Client: Which surface of the target, an Activator of Hsp90 ATPase homologue 1/2-like C-terminal domain-containing protein, does my nanobody cover?

The target sequence is MKTTVQTLIDAPIAIVWQAWTTPSHICQWNFAADSWCCPAAEIDLREGGTFSYRMQARDGSMGFDFSGTFTNLIPGSALTFVMEDGREVQVILRQTKEGVLLEETFDNEDQHTAEQQRQGWQAILDNFKQHVESLRS

The starting nanobody is EVQLVESGGGLVQPGGSLRLSCAASGYTLSYYFMGWYRQAPGKGREFVAAISRGGSTNYADSVKGRFTISRDNSKNTVYLQMNSLRAEDTAVYYCAAVLPNGPPLEYWGQGTQVTVSS

Co-folded model of the target and the binder:
């Protein structure tokens, strides 16, 4: 079972790609709520390369590494990775007249409803949109 | 549909003890980082204790040495043993679950009232 989330971003596609794939940017947007942060990110952006993003609750209560391996890469345009549990994620950027459409499609996990998962993944995309668009101020 | 359910709250005298439980139906808590939070009237929600999937624990300074978080995966349950209770421990206590395989999504129970009468 797969779920797709999306956002439309008013920025050049090269900037959107850079913000999605650069550790210093990833640390600015990769959390669903202000109670969490991403204090560190490592990424080896190539097929077979890995990434590891440190996810941390700001109150110090919890932390873990979110990791995966890239299985397909079209630089500037698309990437696919598998998470540690084998679930696949595909990200596609498409240029439109209104901006860059980012679509993120992930395999569902079986502990929560599709809607609960959709809401969480969408919140991160909303934060990403806000971050990228703030680069133009 | 799937919920975290806290139990074990109540009225207790200062210096007393309570054991809170957090159980779920419909999913397996052993996959989750688990935590306890509390909210006193008129205040924001504050962290109390957390336990990782591997059993590592973390506590707020205000409860260290008095509270113990633990988990029993065979019973699909997380506990908070609260000893040496004080009036300032009076709050609604919430269980929280975080699945650490993707976005750190937080799932919350409805809460259980703990009242420490002075």
């Amino acid at each position: 079972m797969k779920t797709t989330v999306q956002t439309l971003i008013d920025a050049p596609i090269a900037i959107v790609w850079q913000a999605w794939t650069t550790p210093s940017h990833i640390c600015q947007w990769n959390f669903a709520a202000d109670s969490w942060c991403c204090p560190a990110a490592e990424i080896d952006l190539r097929e077979g390369g890995t990434f590891s993003y440190r996810m941390q609750a700001r109150d110090g209560s919890m932390g873990f590494d979110f990791s995966g391996t890239f299985t397909n890469l079209i630089p500037g345009s698309a990437l696919t990775f598998v998470m540690e549990d084998g679930r696949e994620v595909q990200v596609i950027l498409r240029q439109t007249k209104e901006g860059v459409l980012l679509e993120e499609t992930f395999d569902n996990e079986d502990q929560h409803t599709a809607e609960q998962q959709r809401q969480g993944w969408q919140a991160i995309l909303d934060n990403f949109k806000q971050h990228v668009e703030s680069l133009r101020s | 549909e799937v919920q975290l359910v806290e139990s074990g709250g109540g009225l207790v005298q200062p210096g007393g003890s309570l054991r809170l439980s957090c159980a779920a139906s419909g999913y397996t808590l052993s996959y989750y980082f688990m935590g306890w939070y509390r909210q006193a009237p008129g205040k924001g929600r504050e962290f109390v204790a957390a336990i990782s999937r591997g059993g590592s624990t973390n506590y707020a300074d205000s409860v260290k040495g008095r509270f113990t978080i633990s988990r029993d995966n065979s019973k699909n349950t997380v506990y908070l043993q609260m000893n040496s209770l004080r009036a300032e421990d009076t709050a609604v206590y919430y269980c929280a679950a975080v699945l650490p395989n993707g976005p750190p999504l937080e799932y919350w129970g409805q809460g259980t009232q703990v009242t420490v009468s002075s």

Consultant: It covers a patch of helix, strand and loop. The target's helix contributes Q116, G120, W121 and I124, its strands M55, F64 and R87, and its loops W36, G60 to M62, D85, E109, Q111 and H112. Numbering runs sequentially along each chain, without an antibody scheme. All the structures and shifts in binding here come from computation, not experiment.

Client: Each step mutates the nanobody and is compared with the baseline, the best design so far. What does P103I in CDR3 do?

Consultant: It ranks far lower, so the starting design remains the baseline. P103 rests against the target's helix at W121 and I124. With isoleucine, the complex cannot be modelled reliably, so there are no new contacts to interpret. The loop may need proline's rigidity in this setting.

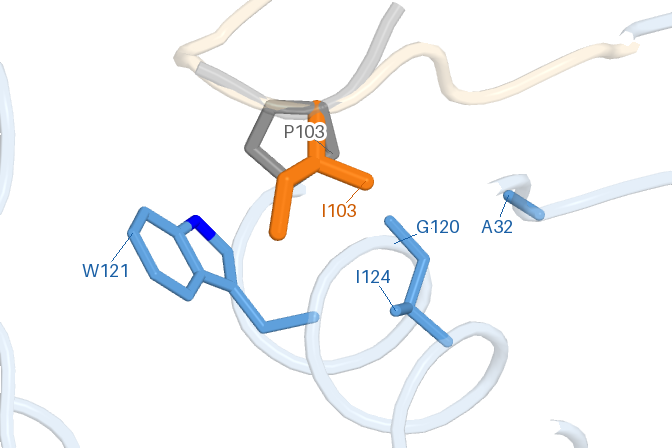
P103I is shown near target A32, G120, W121 and I124, with the old side chain gray, the new one orange and target residues blue. These views use one predicted model apiece and draw its polar contacts as dashes; the text goes by what most predictions agree on, which may be fewer bonds.

Client: And Y107D, at the end of CDR3?

Consultant: Predicted affinity is higher, and this becomes the baseline. The tyrosine lies against target H112 and Q116, whereas aspartate hydrogen-bonds to H112. Binder L105 also reaches H112, although binder Y27 loses its contact with target Q111. A small hydrogen-bond acceptor seems to suit this polar spot better than a bulky ring.

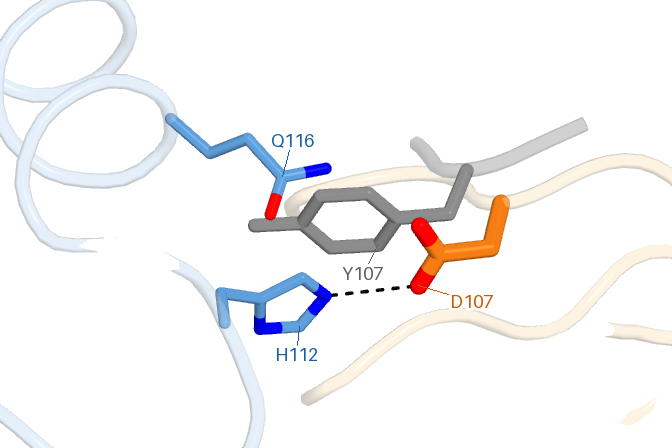
Y107D is shown with target H112 and Q116.

Client: What about Y31L in CDR1 together with G102P in CDR3?

Consultant: The pair is predicted to boost binding, and both mutations are carried forward. Leucine keeps the tyrosine's contact with target Q111. Glycine only skims the target's hydrophobic residues, while proline settles against F66 and may stiffen the loop. Binder F33 loses target F64, and binder P103 loses I124. Neither mutation can be credited alone.

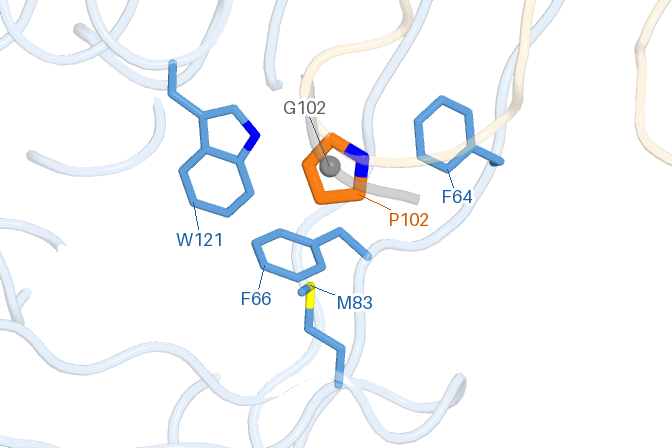
G102P is shown with target F64, F66, M83 and W121.

Client: How do L31N and, in CDR2, N58T fare together?

Consultant: They rank lower and are dropped. N31 has no lasting contact where leucine leaned on target Q111. N58 hydrogen-bonds to the target backbone at G60 and S61, which the shorter threonine hardly reaches, and binder A50 loses target M62. Either mutation could be responsible.

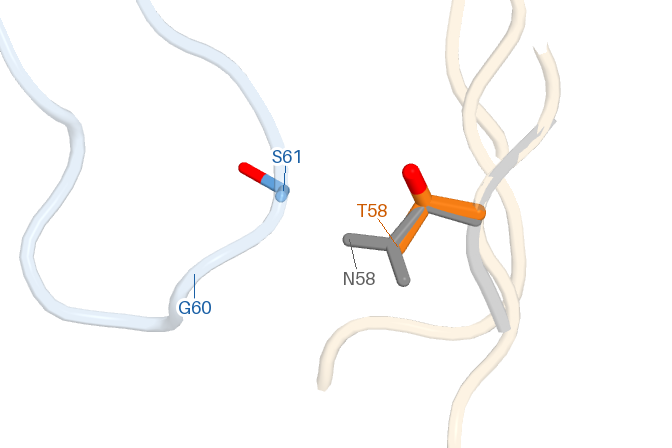
N58T is shown with target G60 and S61.

Client: Suppose CDR3 takes L99T and N101L.

Consultant: Predicted affinity falls, and the baseline stays. L99 nestles against target E109, Q111 and H112, but threonine only grazes F64 and H112. Binder L31 also loses Q111. Position 101 makes only faint contact as either asparagine or leucine, so I suspect the loss at 99, though the pair cannot establish that.

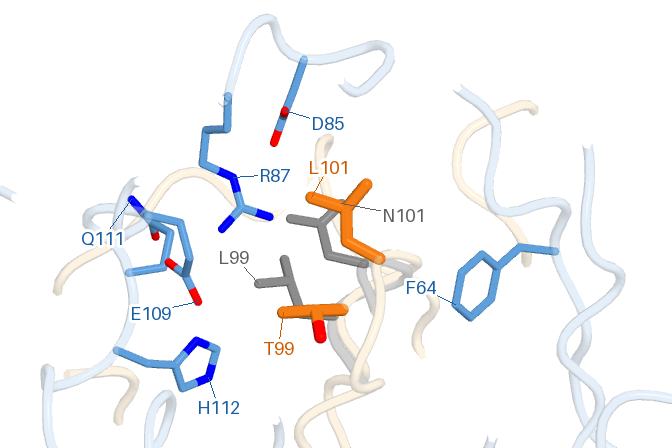
L99T and N101L are shown with target F64, D85, R87, E109, Q111 and H112.

Client: What happens with Y27K in CDR1 and L105E in CDR3?

Consultant: Together they are predicted to diminish binding, so neither is kept. Lysine adds a hydrogen bond to the backbone of target Q111, which tyrosine scarcely meets. L105 spans target H112, Q116 and Q117, while glutamate retains only H112. Binder P102 and P103 gain contacts, but binder N58 loses its bond to target G60. The losses may outweigh the gains.

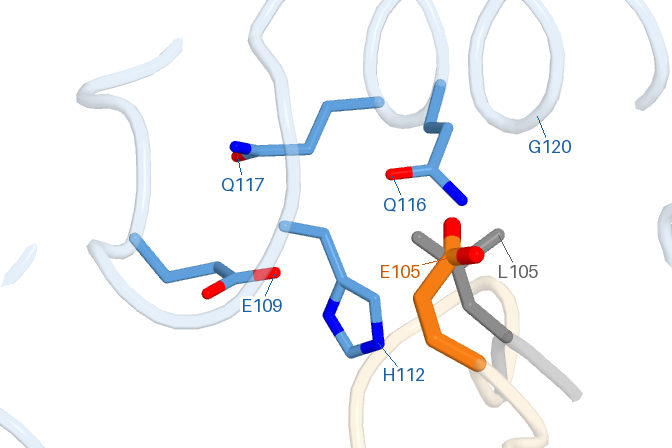
L105E is shown with target E109, H112, Q116, Q117 and G120.

Client: And N101F by itself?

Consultant: It ranks about level, leaving the baseline in place. Asparagine sits loosely near target F64, D85, R87 and E109. Phenylalanine presses against D85, while binder L99 loses target Q111. A ring apparently fits among these mostly charged residues without adding much.

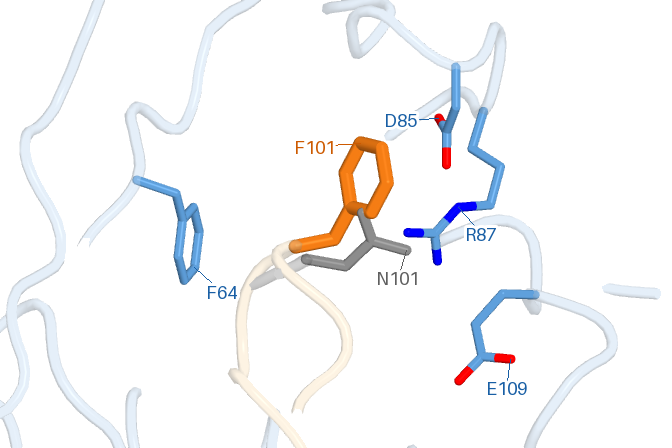
N101F is shown with target F64, D85, R87 and E109.

Client: What about F33L in CDR1 with P100F in CDR3?

Consultant: Predicted affinity is far lower, and both are discarded. L33 keeps target M62 and adds G63, and F100 meets target F64 just as proline does. Other contacts appear, but binder N58, L99 and L105 lose target G60, Q111 and Q117, respectively. Replacing the proline might reshape CDR3, though the contacts do not clearly explain so large a drop.

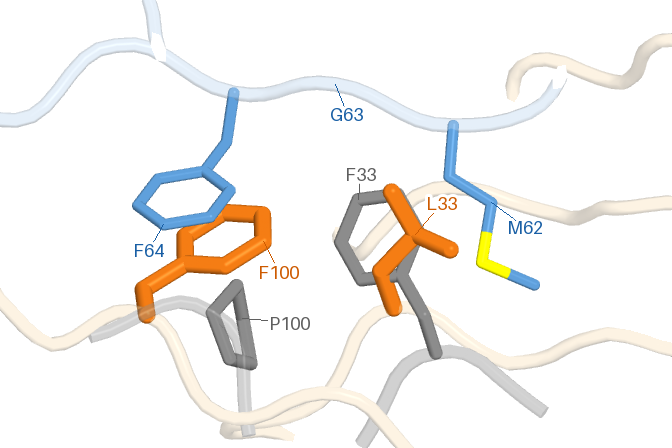
F33L and P100F are shown with target M62, G63 and F64.

Client: How about Y32S in CDR1 and V98L in CDR3?

Consultant: That design ranks far below the baseline and is set aside. Binder Y32 both lies against target Q111 and hydrogen-bonds to it, while serine holds no persistent contact. L98 keeps valine's partners, target W36 and M62. Binder L31 loses Q111 and binder L99 loses E109. The missing tyrosine is a plausible cause, but the larger leucine could contribute.

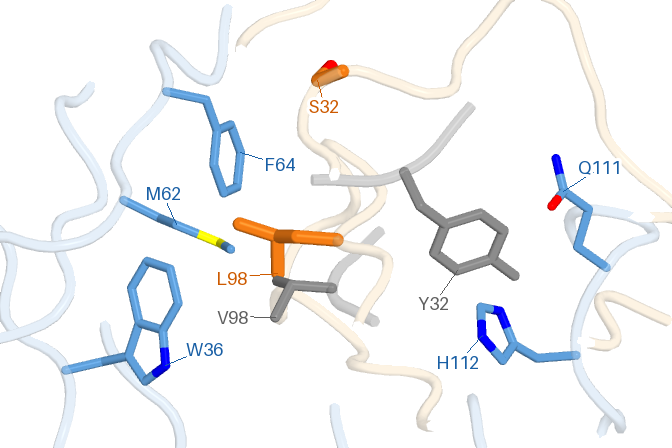
V98L and Y32S are shown with target W36, M62, F64, Q111 and H112.

Client: What does N101D do?

Consultant: It is predicted to boost binding and joins the baseline. In place of asparagine's faint contacts, aspartate forms a salt bridge with target R87, despite lying near the like charges of D85 and E109. Binder P102 gains target W121 and binder P103 regains I124, while binder A50 loses M62. The benefit may come from the charge pairing, the closer fit against the helix, or both.

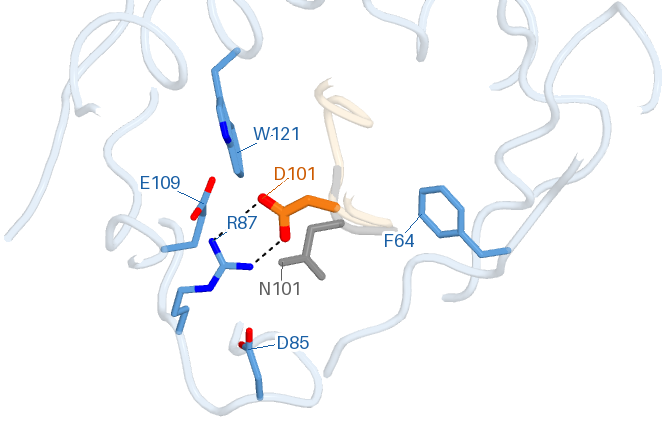
N101D is shown with target F64, D85, R87, E109 and W121.

Client: What does P103I do on this baseline?

Consultant: Predicted affinity is essentially unchanged, so proline stays. Isoleucine keeps proline's contacts with target G120, W121 and I124, and extends to target A32 and Q117. The same mutation ranks far lower in the starting design, so context matters. Perhaps P102 now steadies the loop, but other positions differ too.

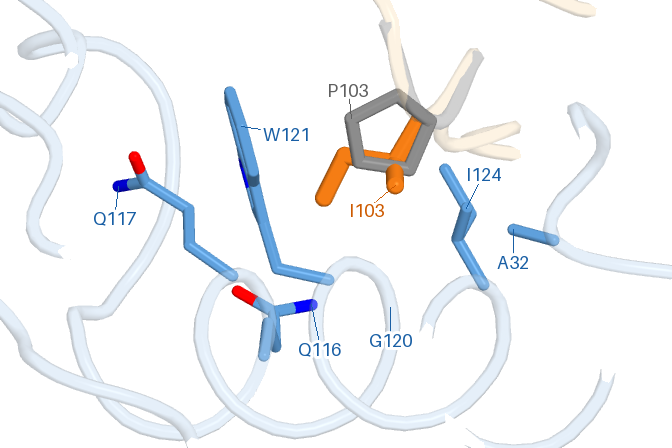
P103I is shown with target A32, Q116, Q117, G120, W121 and I124.

Client: And L31K in CDR1?

Consultant: It ranks lower, and leucine is retained. Lysine preserves the contact with target Q111 and adds a salt bridge to target D110, while binder P102 and P103 also gain contacts. None of that explains the decline. Possibly the bridge fails to repay the cost of taking water away from the charges.

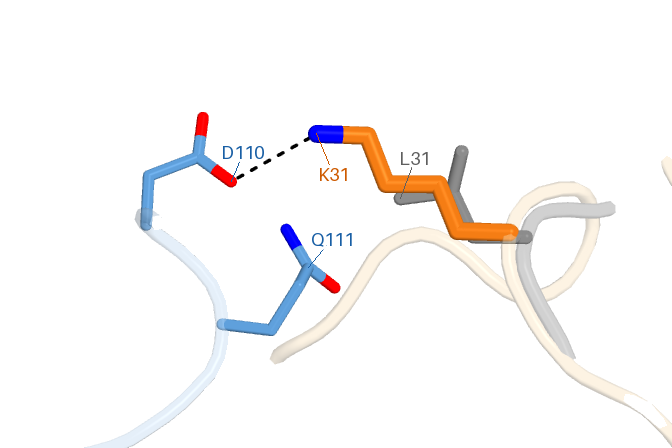
L31K is shown with target D110 and Q111.

Client: What if L99S is combined with P103I?

Consultant: The combination ranks far lower and is not adopted. In the baseline, L99 touches target E109, Q111 and H112, and P103 touches G120, W121 and I124. The mutant yields no trustworthy binding arrangement. Since P103I alone is tolerated here, suspicion falls on L99S or on the pairing.

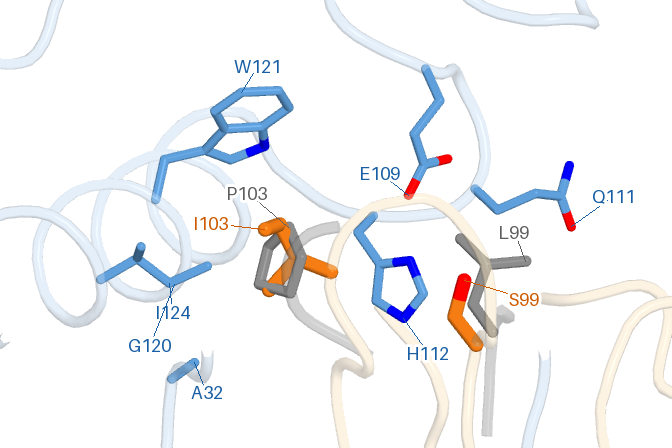
P103I and L99S are shown with target A32, E109, Q111, H112, G120, W121 and I124.

Client: Then what about L99S alone?

Consultant: It is predicted to diminish binding sharply, so L99 stays. Serine gives up leucine's fit against target E109, Q111 and H112, merely brushing F64 and H112, and binder L31 loses Q111. The pattern resembles that with threonine. Leucine's bulk probably fills a space against these polar side chains that small residues leave open.

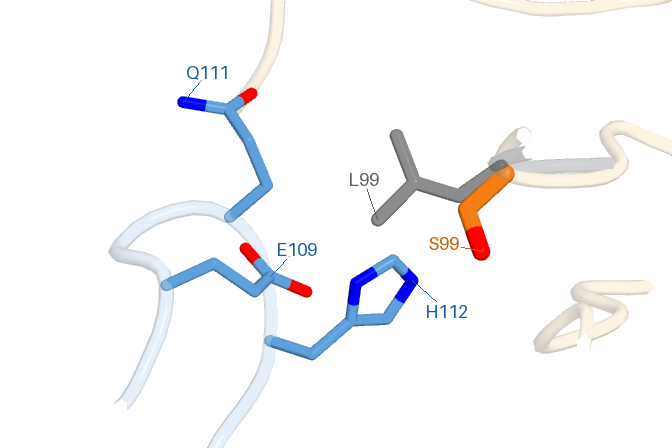
L99S is shown with target E109, Q111 and H112.

Client: How does P103G fare?

Consultant: Predicted affinity drops steeply, and the baseline holds. Glycine loses proline's close fit to target G120, W121 and I124. Binder D101 gains a hydrogen bond to W121, but binder Y32 and L99 no longer rest against target Q111. As isoleucine is tolerated on this baseline, the position seems to need a nonpolar side chain against the helix, and perhaps less flexibility than glycine allows.

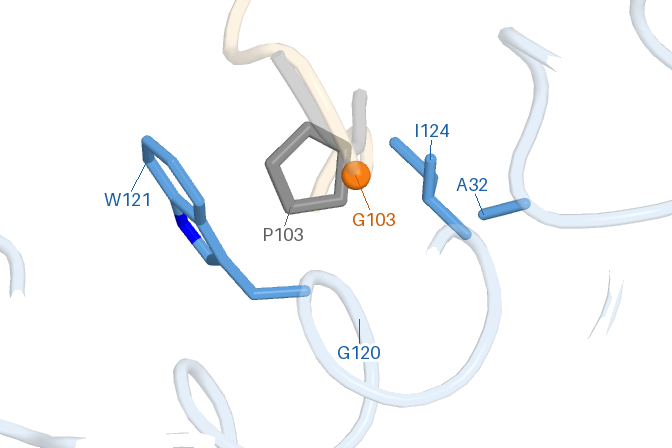
P103G is shown with target A32, G120, W121 and I124.

Client: What about D101L?

Consultant: The ranking hardly moves, and aspartate is kept. Leucine gives up the salt bridge to target R87, but escapes the like charges of D85 and E109 and leans on E109 instead. Binder T28, L99 and P102 lose contacts, while L105 gains target Q116. These effects may cancel, and the salt bridge appears dispensable.

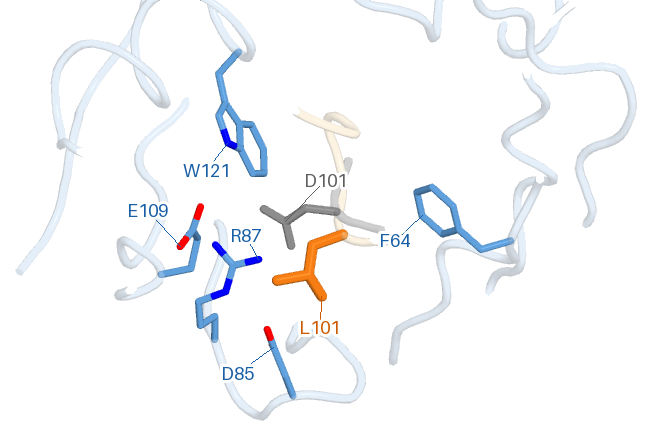
D101L is shown with target F64, D85, R87, E109 and W121.

Client: And P102F?

Consultant: No clear change in binding is predicted, so P102 remains. Phenylalanine keeps proline's contacts with target F66 and W121 and reaches N30, M55 and I124 as well. Meanwhile, binder T28 loses its hydrogen bond to target Q111, and binder Y32 loses H112. The hydrophobic patch seems to have room for a ring, but the CDR1 losses may offset any benefit.

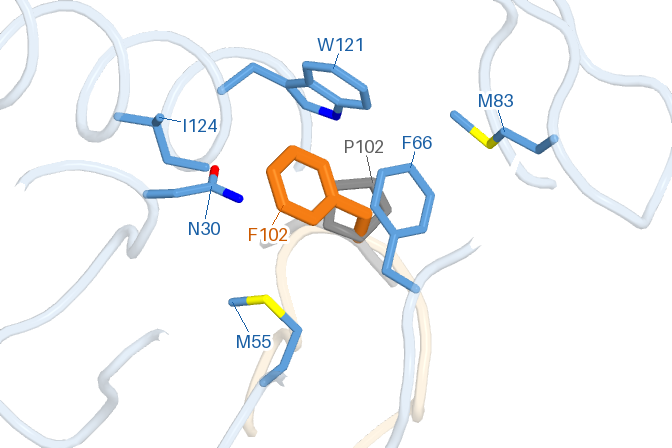
P102F is shown with target N30, M55, F66, M83, W121 and I124.

Client: Which design is best overall?

Consultant: The one carrying Y31L, N101D, G102P and Y107D. It ranks far higher than the start, although its predicted interface is only moderately certain.

Its sequence is EVQLVESGGGLVQPGGSLRLSCAASGYTLSLYFMGWYRQAPGKGREFVAAISRGGSTNYADSVKGRFTISRDNSKNTVYLQMNSLRAEDTAVYYCAAVLPDPPPLEDWGQGTQVTVSS

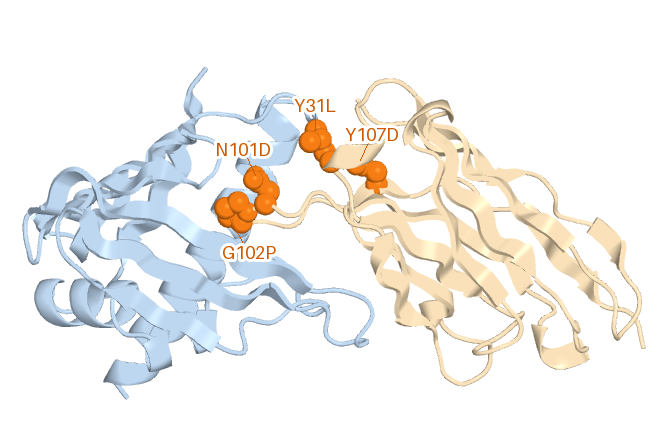
The final complex has the target in pale blue, the binder in pale orange and the side chains that differ from the start as orange spheres.

Client: So what does this target want from a binder?

Consultant: The predictions favor a largely nonpolar CDR3 with polar contacts around it. Binder V98, P100, P102, P103 and P104 cover the target's hydrophobic surface of W36, M62, F64, F66, W121 and I124. The clearest preferences are for leucine's bulk at binder position 99 and a nonpolar side chain at 103, where proline is safer than isoleucine. Position 102 accepts proline or phenylalanine.

Among the polar contacts, they favor aspartate at binder 107, facing target H112. At 101, near target R87, aspartate outranks asparagine, though leucine does about as well. Binder L31 and Y32 against target Q111, N58 along the G60 and S61 backbone, and L105 beside H112 are worth keeping, although much of that evidence comes from paired mutations.

They argue against small polar residues at binder 99, glycine at 103, lysine at 31, and the pairs F33L with P100F and Y32S with V98L. An extra salt bridge or a wider contact does not by itself raise predicted affinity.